Q: The target is a TonB family C-terminal domain-containing protein from Spirosoma.

Target sequence: MMTFQTVRKSMLLLIASLFIGTMTACSQGSSLIKSVQPSEHAEPHEEIFTVVETPPSFPGGMDRFSDYIHQNLRYPADAIKNKVEGRVFVSFLVMYNGRLQDVTVLRGYGYGMNEEAVRLVQSMPSWIPGKQAGRPVNVKYNVVIPFELSSVK

Starting 71-residue minibinder: DPAVDAVIEFYERELDEHGLDEGEPYRAIEVEDADGKRTSFYTIASPERLEVLRQQLGPRGIRLVRSVPLQ

Here is the predicted structure of the unmutated complex.
């Protein structure tokens, strides 16, 4: 008759017993002075969402995003010399405070284009964060950075 | 991520066959794989290209569930 729920309750009790035993042993020393309190004390803004009620957005919307790319893209000299065009795909975190972190190229072409795409994203103004249950949350997002030789003067 | 890969492959094929979509506006799109996992992009796409994307994603079990908006 031992169900999965019963097994899970037993595992939880074992973990709790380990905690109690540890605290008892630690109370004889000064080990509770520590910041080593187990991972149960997780930072409140560490969760990363991929599905949210309100997605994050560039300040001012799509038109401003497009303007930003057009105005700030620096076509690398090596890419121009070798006539390389393409779309660099970049992933990053839009943090709960709108800052961008963990900028990663998902697909690129070399010739300096990957580095330029990262620079562009890292140089963006803070985004409007995504929201879940009325609270700003960290959201993984992706953008496409076009490198078109026709845009080079 | 199969949905991300599918979108990337679409744009690489479109570059090879039709060139880049010069002058097209950015759009926010959202795709969903067979497991219900959603991934969002700011991407360049005309409505016509989005319809081609939708048609190419379907057989792979990937849905284009949102394209935001409007111009």
């Amino acid at each position: 008759m031992m169900t999965f729920q019963t097994v899970r309750k037993s595992m939880l009790l074992l973990i709790a017993s380990l905690f109690i035993g540890t605290m008892t042993a630690c109370s004889q020393g000064s080990s509770l002075i520590k910041s080593v309190q187990p991972s149960e004390h997780a930072e409140p803004h560490e969760e990363i969402f991929t599905v949210v009620e309100t997605p994050p957005s560039f300040p001012g919307g799509m038109d401003r995003f497009s303007d930003y790319i057009h105005q700030n893209l620096r076509y690398p000299a090596d890419a121009i010399k070798n006539k390389v065009e393409g779309r660099v795909f970049v992933s990053f975190l839009v943090m709960y405070n709108g800052r961008l972190q963990d900028v990663t190229v998902l697909r690129g072409y070399g010739y300096g284009m990957n580095e330029e795409a990262v620079r562009l994203v890292q140089s963006m103004p803070s985004w409007i964060p995504g929201k879940q249950a009325g609270r700003p949350v960290n959201v993984k997002y992706n953008v496409v950075i076009p490198f078109e030789l026709s845009s080079v003067k | 991520d199969p949905a991300v890969d599918a979108v990337i492959e679409f744009y690489e094929r479109e570059l090879d066959e039709h060139g880049l979509d010069e002058g097209e506006p950015y759009r926010a799109i959202e795709v969903e794989d067979a497991d219900g996992k959603r991934t969002s992009f700011y991407t360049i796409a005309s409505p016509e290209r989005l319809e081609v994307l939708r048609q190419q994603l379907g057989p792979r079990g990937i849905r284009l569930v949102r394209s935001v908006p409007l111009q």

A: All structures and binding outcomes here are computed, and none has been checked by experiment.

Q: What are the binder mutations E22D, Y26R and Q71H likely to do to binding?

A: Likely diminish it, so the starting design remains the baseline. The mutant cannot be placed reliably. Originally, Tyr26 in the binder's first strand lies against target Phe65 and Ser66 and hydrogen-bonds to the backbone of Val144. Loop residue Glu22 bonds to target Ser150, and terminal Gln71 grazes target Asp63. Arginine may suit the aromatic contact poorly, but the mutations cannot be separated.

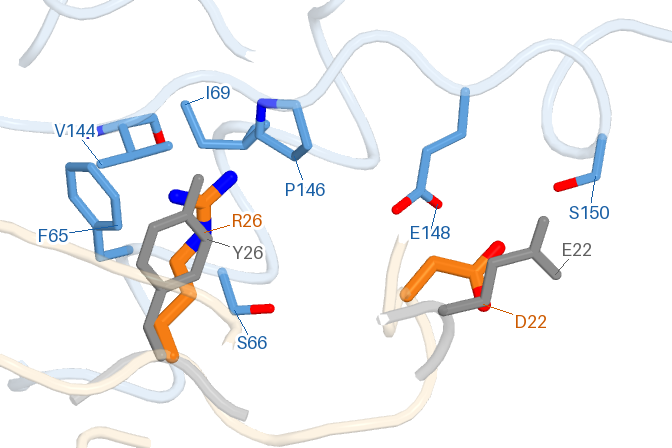
Y26R and E22D are laid onto the earlier pose near target Phe65, Val144 and Ser150, with old side chains gray, new ones orange and target residues blue. Here and below, any dashes link polar atoms that lie close in one sampled model; only those that persist from model to model count as bonds in the text.

Q: Do E22D, F41K and Q71R leave the target bound more firmly than the baseline does?

A: No, far less firmly in the prediction. Again no dependable pose emerges. Phe41, in the binder's second strand, normally rests against target Asn142, and a flexible, charged lysine may replace it poorly. Both mutants so far share E22D, which is also suspect.

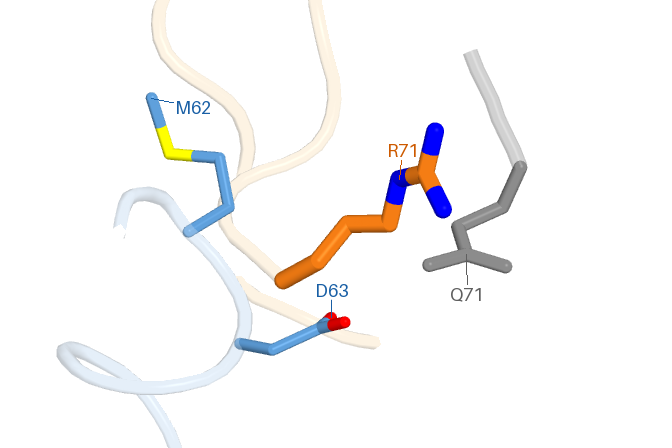
Q71R is laid onto the earlier pose beside target Met62 and Asp63.

Q: For the L15F, R27L mutant, which way does binding move?

A: Upward: predicted binding improves, and this becomes the baseline. In the binder's first helix, Leu15 only brushes target Gly86, whereas the larger phenylalanine leans on Glu85. Position 27, in the first strand, hardly meets target Met62 with either side chain.

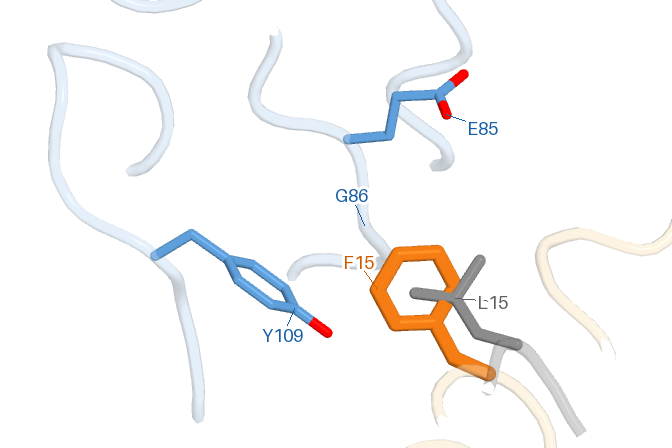
L15F is shown with target Glu85, Gly86 and Tyr109.

Q: Is F15L deleterious to binding?

A: No, it is predicted to be advantageous, and it is kept. The restored leucine trades target Glu85 for Tyr109. Binder Leu20 gains contact with target Arg87, and binder Tyr42 with target Phe58, although binder Asp21 loses a salt bridge to Arg87. Only R27L now differs from the start, so it earns the net gain, for reasons its contacts don't reveal.

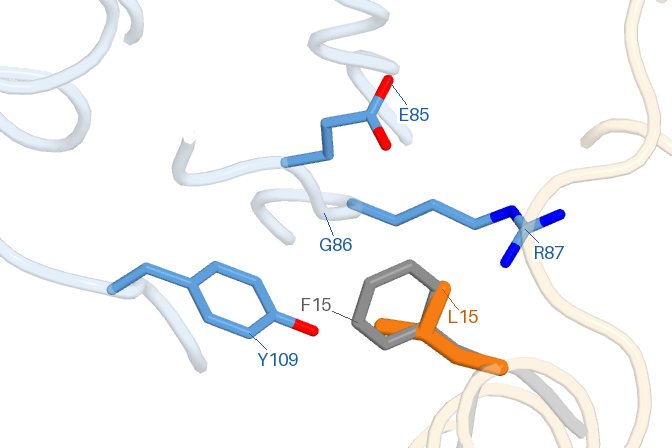
F15L is shown with target Glu85, Gly86, Arg87 and Tyr109.

Q: What happens to affinity when E12Q, L20W and T43V are introduced?

A: Predicted affinity rises, and all three join the baseline. In the binder's loop, Leu20 touches target Glu85, Arg87 and Glu148. Tryptophan covers Gly86, Arg87 and Glu148, hydrogen-bonding to the last. On the helix, Gln12 gives up the salt bridge from Glu12 to target Arg107, while strand position 43 still just skims target Val144. The broad indole ring may help, but the credit belongs to the set.

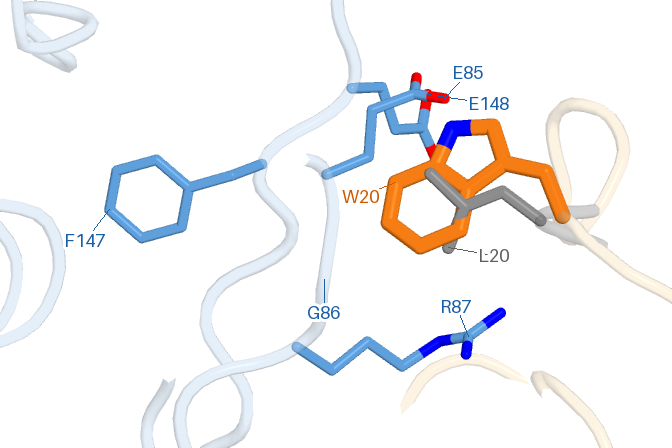
L20W is shown with target Gly86, Arg87 and Glu148.

Q: What's W20I likely to do to binding?

A: Likely nothing, and the baseline keeps Trp20. Isoleucine sits against target Glu85, Gly86 and Glu148, without the hydrogen bond or the Arg87 contact. This suggests that nonpolar coverage is enough here.

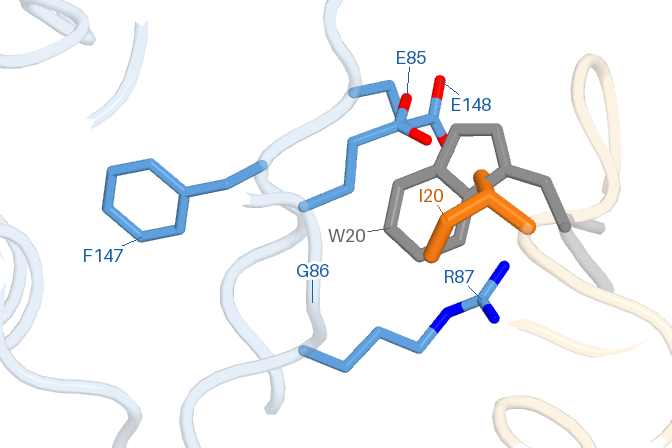
W20I is shown with target Glu85, Gly86, Arg87 and Glu148.

Q: I'm curious whether T39F with Y42Q holds the target more firmly than the baseline.

A: No, the modelled hold is far weaker. Tyr42, in the binder's second strand, nestles among target Phe58, Met62, Phe65, Trp127, Tyr141 and Val143 and hydrogen-bonds to the Phe58 backbone. Glutamine keeps the backbone pairing with target Asn142 and Val144 but loses Phe58, Phe65 and Trp127, probably being too small and polar for this pocket. Binder position 39 makes only glancing contacts either way. The pose shifts, and binder Tyr26 loses its bond to Val144.

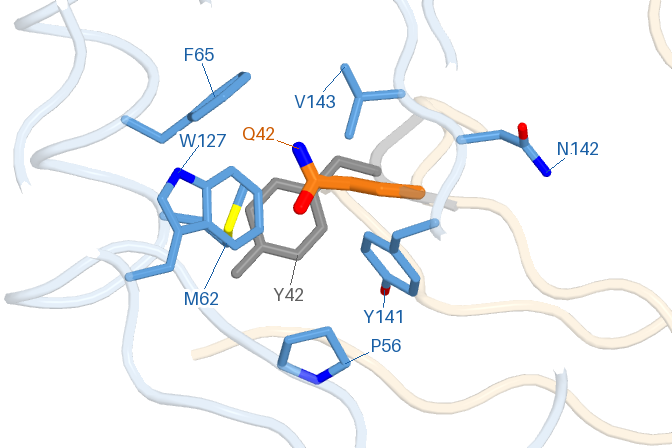
Y42Q is shown with target Met62, Phe65, Trp127, Tyr141 and Val143.

Q: Which direction does binding take with Q12L, W20V and G61A?

A: Sharply downward in the prediction, so the baseline stands. The binder adopts a different pose. Val20 has no lasting contact where tryptophan covered target Gly86, Arg87 and Glu148, and Leu12 meets Arg87 instead of brushing Arg107 and Tyr109. Binder loop position 61 stays off the interface. Valine may be too short, though any of the mutations could contribute.

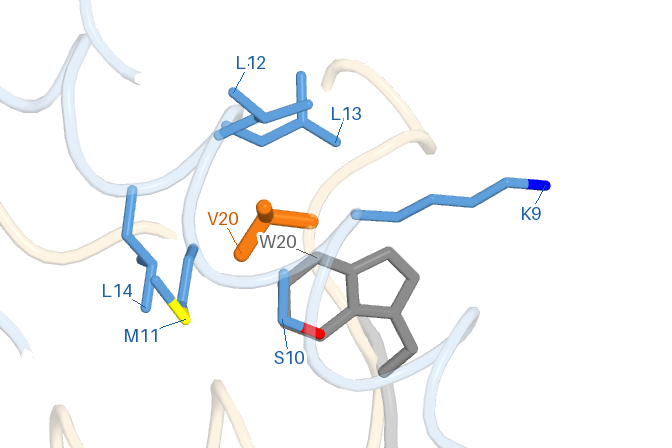
W20V is shown near target residues Lys9 to Leu14, with the old binder laid onto the new pose.

Q: Are Y11F, L15E and L27F deleterious?

A: No, together they are predicted to help, and they form the new baseline. On the binder's helix, Phe11 keeps tyrosine's contact with target Phe89 but leaves Arg87, and Glu15 only grazes target Arg87 and Tyr109. Phe27 has no persistent contact. The gains appear elsewhere: binder Gln12 hydrogen-bonds to target Arg107, binder Lys37 meets target Thr50, and the backbone of binder Ile44 bonds to Arg87. The effect may therefore be indirect.

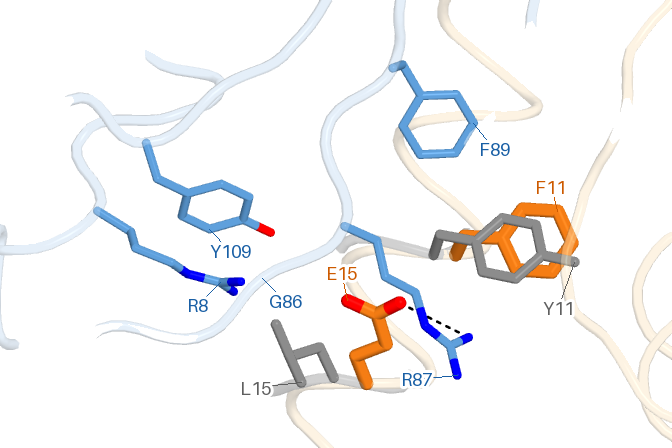
L15E and Y11F are shown with target Arg87, Phe89 and Tyr109.

Q: What happens to affinity with D16E and Y26L?

A: Predicted affinity falls steeply, and neither is kept. The mutant has no trustworthy pose. Asp16, on the binder's helix, has no regular target contact to lose, so suspicion falls on Y26L. Leucine lacks both the ring that meets target Phe65 and Ser66 and the hydroxyl that can bond to Val144.

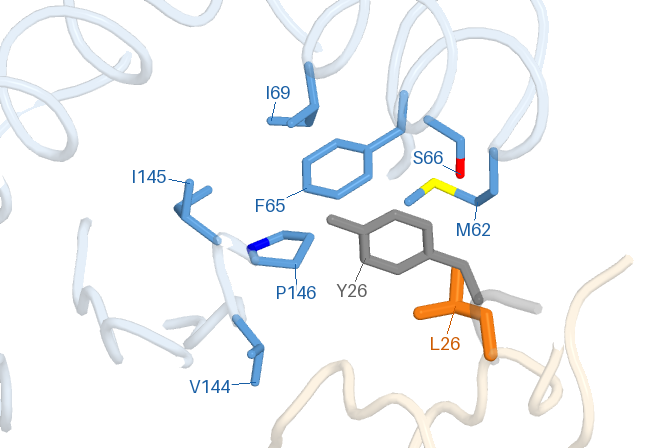
Y26L is shown with target Phe65, Ser66 and Val144.

Q: What are E9D, E15L and T39F likely to do?

A: Likely diminish binding greatly, leaving the baseline unchanged. On the binder's helix, Asp9 forms a salt bridge to target Arg107 that Glu9 lacks, and Leu15 settles against target Gly86. Phe39 loses threonine's faint touch on target Asn142. Nearby, binder Lys37 leaves target Thr50 and binder Tyr42 loses its bond to target Phe58, so the second strand may be seated less well.

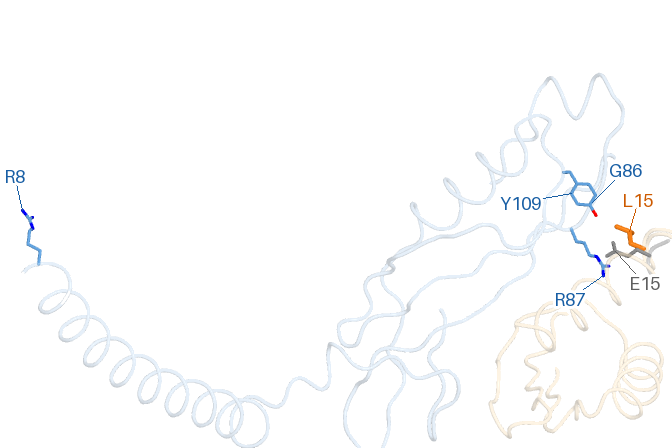
E15L is shown with target Gly86, Arg87 and Tyr109.

Q: Does Y42Q alone bind the target more firmly than the baseline?

A: No, it is predicted to bind less firmly and is dropped. Glutamine again preserves the backbone pairing while losing target Phe58, Phe65 and Trp127, and binder Tyr26 loses its hold on target Ser66 and Val144. New bonds to target Thr50 don't compensate. With the mutation isolated, the likely lesson is that strand pairing cannot replace a filled aromatic pocket.

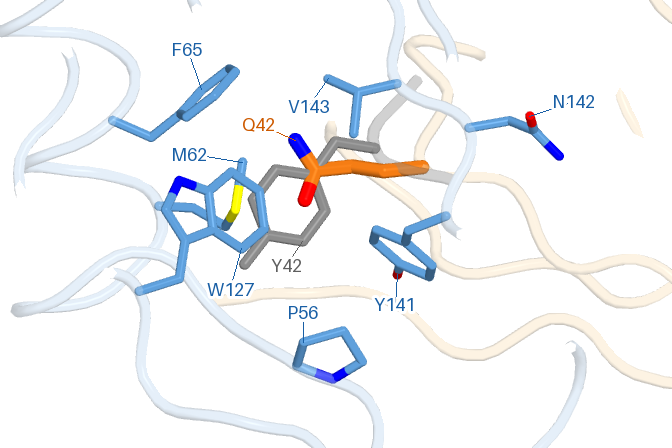
Y42Q is shown with target Met62, Phe65, Trp127 and Val143.

Q: For Q12E, E22H and S40A, which way does binding go?

A: Downward, by prediction, so the baseline holds. Binder Glu12 swaps glutamine's hydrogen bonds to target Arg107 and Tyr109 for a salt bridge with Arg107. Binder His22 removes a like-charge pairing with target Glu148 and bonds to it, but loses Ser150. In the second strand, Ala40 keeps serine's contacts with target Tyr141 and Asn142. Better charge matching does not carry this mutant, perhaps because binder Tyr42 also loses its bond to target Phe58.

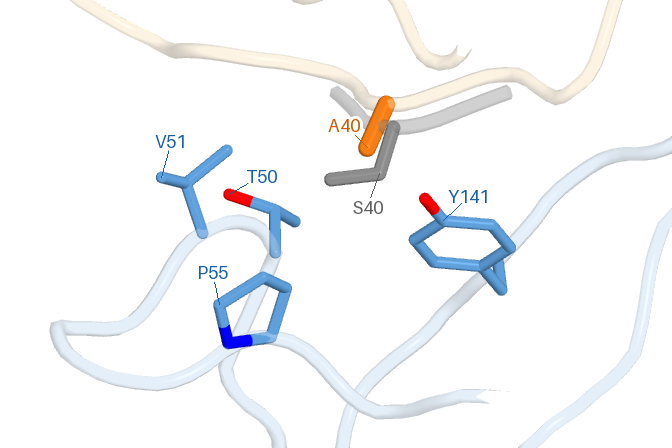
S40A is shown with target Thr50, Val51, Pro55 and Tyr141.

Q: Are I8T, E9D and Q12N deleterious?

A: Yes, severely so in the model, and none is kept. All lie on the binder's first helix. Ile8 rests against target Phe89, Leu106 and Arg107, and threonine loses Leu106 while adding a hydrogen bond to Arg107. Asp9 forms its salt bridge to Arg107, and the shorter Asn12 bonds to target Tyr109 but no longer to Arg107. Reduced hydrophobic contact and reach may outweigh the new polar bonds.

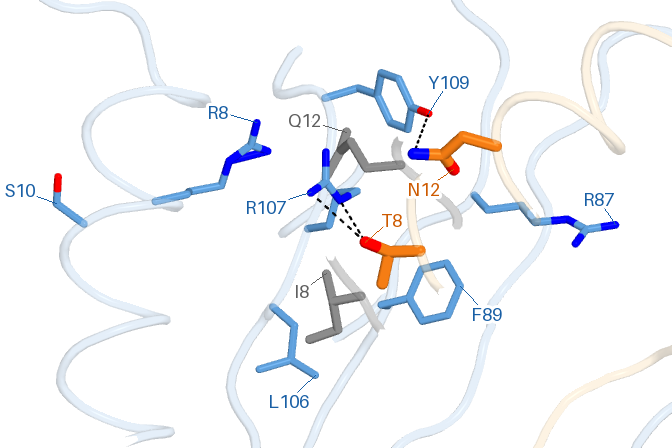
I8T and Q12N are shown with target Phe89, Leu106, Arg107 and Tyr109.

Q: What happens to affinity with E9D by itself?

A: Predicted affinity holds steady, and the baseline keeps Glu9. Aspartate gains the salt bridge to target Arg107, while binder Ile44 loses its backbone bond to target Arg87. The bridge brings no net benefit, and the earlier losses involving E9D probably owe more to its companion mutations.

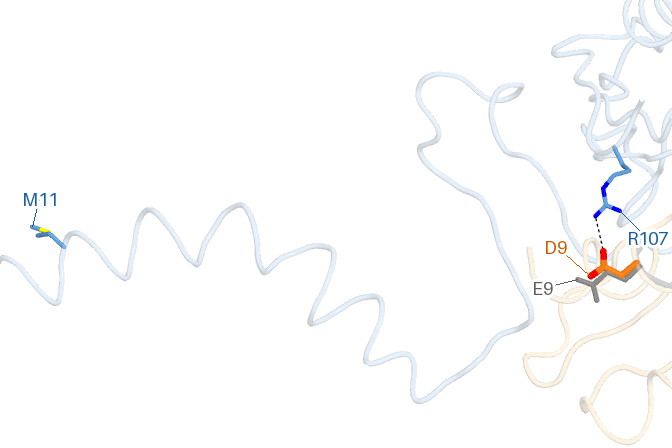
E9D is shown with target Met11 and Arg107.

Q: What are F11Q, Y42Q and Q71K likely to do to binding?

A: Likely diminish it a great deal, so they are set aside. Binder Gln11 still touches target Phe89 and adds a hydrogen bond to Arg87, while Lys71 loosens the binder's terminal contact with target Asp63. Gln42 retains only target Phe65 and Val143 from the pocket, and the backbone pairing frays at binder positions 40 and 42. That fits the cost of Y42Q alone, possibly compounded by the other mutations.

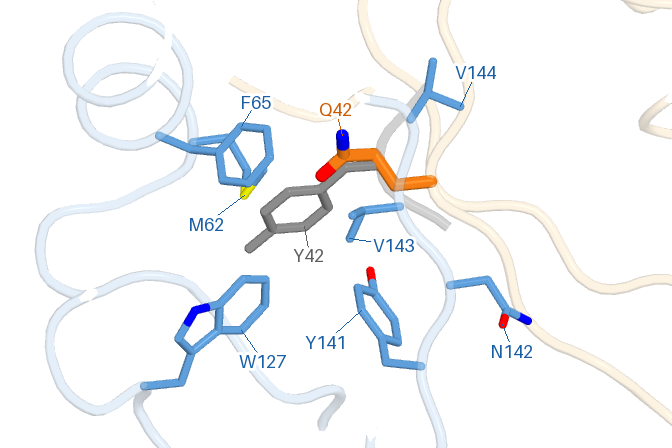
Y42Q is shown with target Met62, Phe65, Trp127, Asn142 and Val144.

Q: Do D16P, E22V and Y42F give a firmer hold than the baseline?

A: No, a far weaker one is predicted. Binder Phe42 keeps the strand pairing and much of the pocket, but it has no hydroxyl to bond to target Phe58 and loses contact with both Phe58 and Phe65. Binder Val22 gives up target Ser150. Pro16, like aspartate, stays clear of the target, but it may distort the binder's helix. The missing hydroxyl is thus only one possible cause.

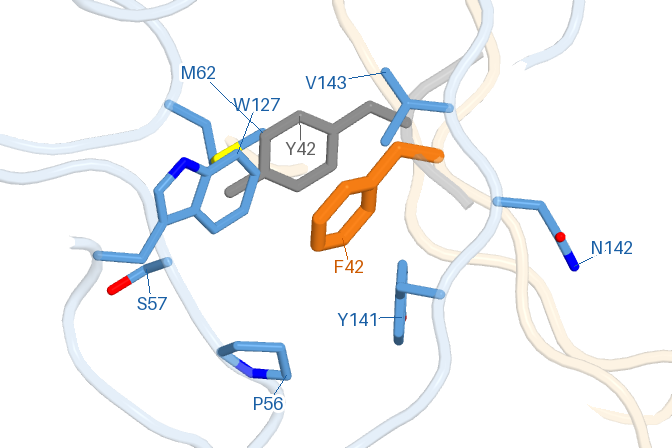
Y42F is shown with target Met62, Trp127, Tyr141 and Val143.

Q: Which design comes out best overall?

A: The baseline reached with Y11F, L15E and L27F. It differs from the start by Y11F, E12Q, L15E, L20W, R27F and T43V, and it is predicted to bind far better, with a confidently modelled interface.

Final sequence: DPAVDAVIEFFQREEDEHGWDEGEPYFAIEVEDADGKRTSFYVIASPERLEVLRQQLGPRGIRLVRSVPLQ

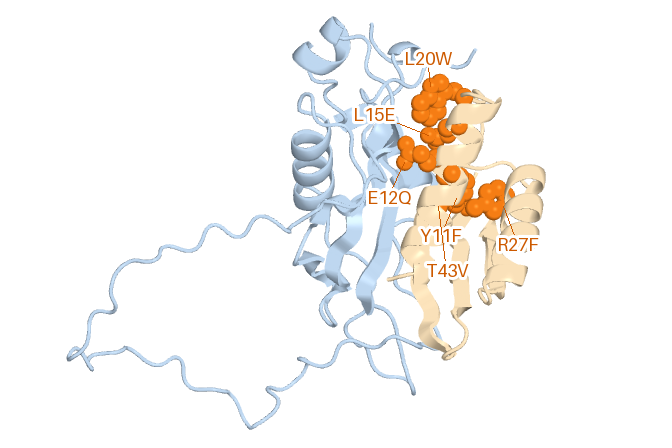
The final complex has the target in pale blue, the binder in pale orange and the side chains that differ from the start as orange spheres.

Q: What does this target want from a binder?

A: The predictions favor a strand that pairs with target Asn142 and Val144 through the backbone of binder positions 40 and 42. Tyrosine at 42 fills the pocket around target Phe58, Phe65 and Trp127, and is the best-supported side-chain requirement. Binder Tyr26 appears to reinforce it with a ring and a hydrogen bond.

On the helix, they favor nonpolar binder residues at 8 and 11 against target Phe89, with glutamine at 12 reaching target Arg107 and Tyr109. Loop position 20 takes a sizeable hydrophobic residue, either tryptophan or isoleucine.

They argue against glutamine at 42 and against relying on added salt bridges to Arg107. More tentatively, since the evidence comes from combined mutations, they disfavor replacing binder Glu22, Tyr26 or Phe41, shrinking positions 8 or 20, and placing phenylalanine at 39 or proline in the helix.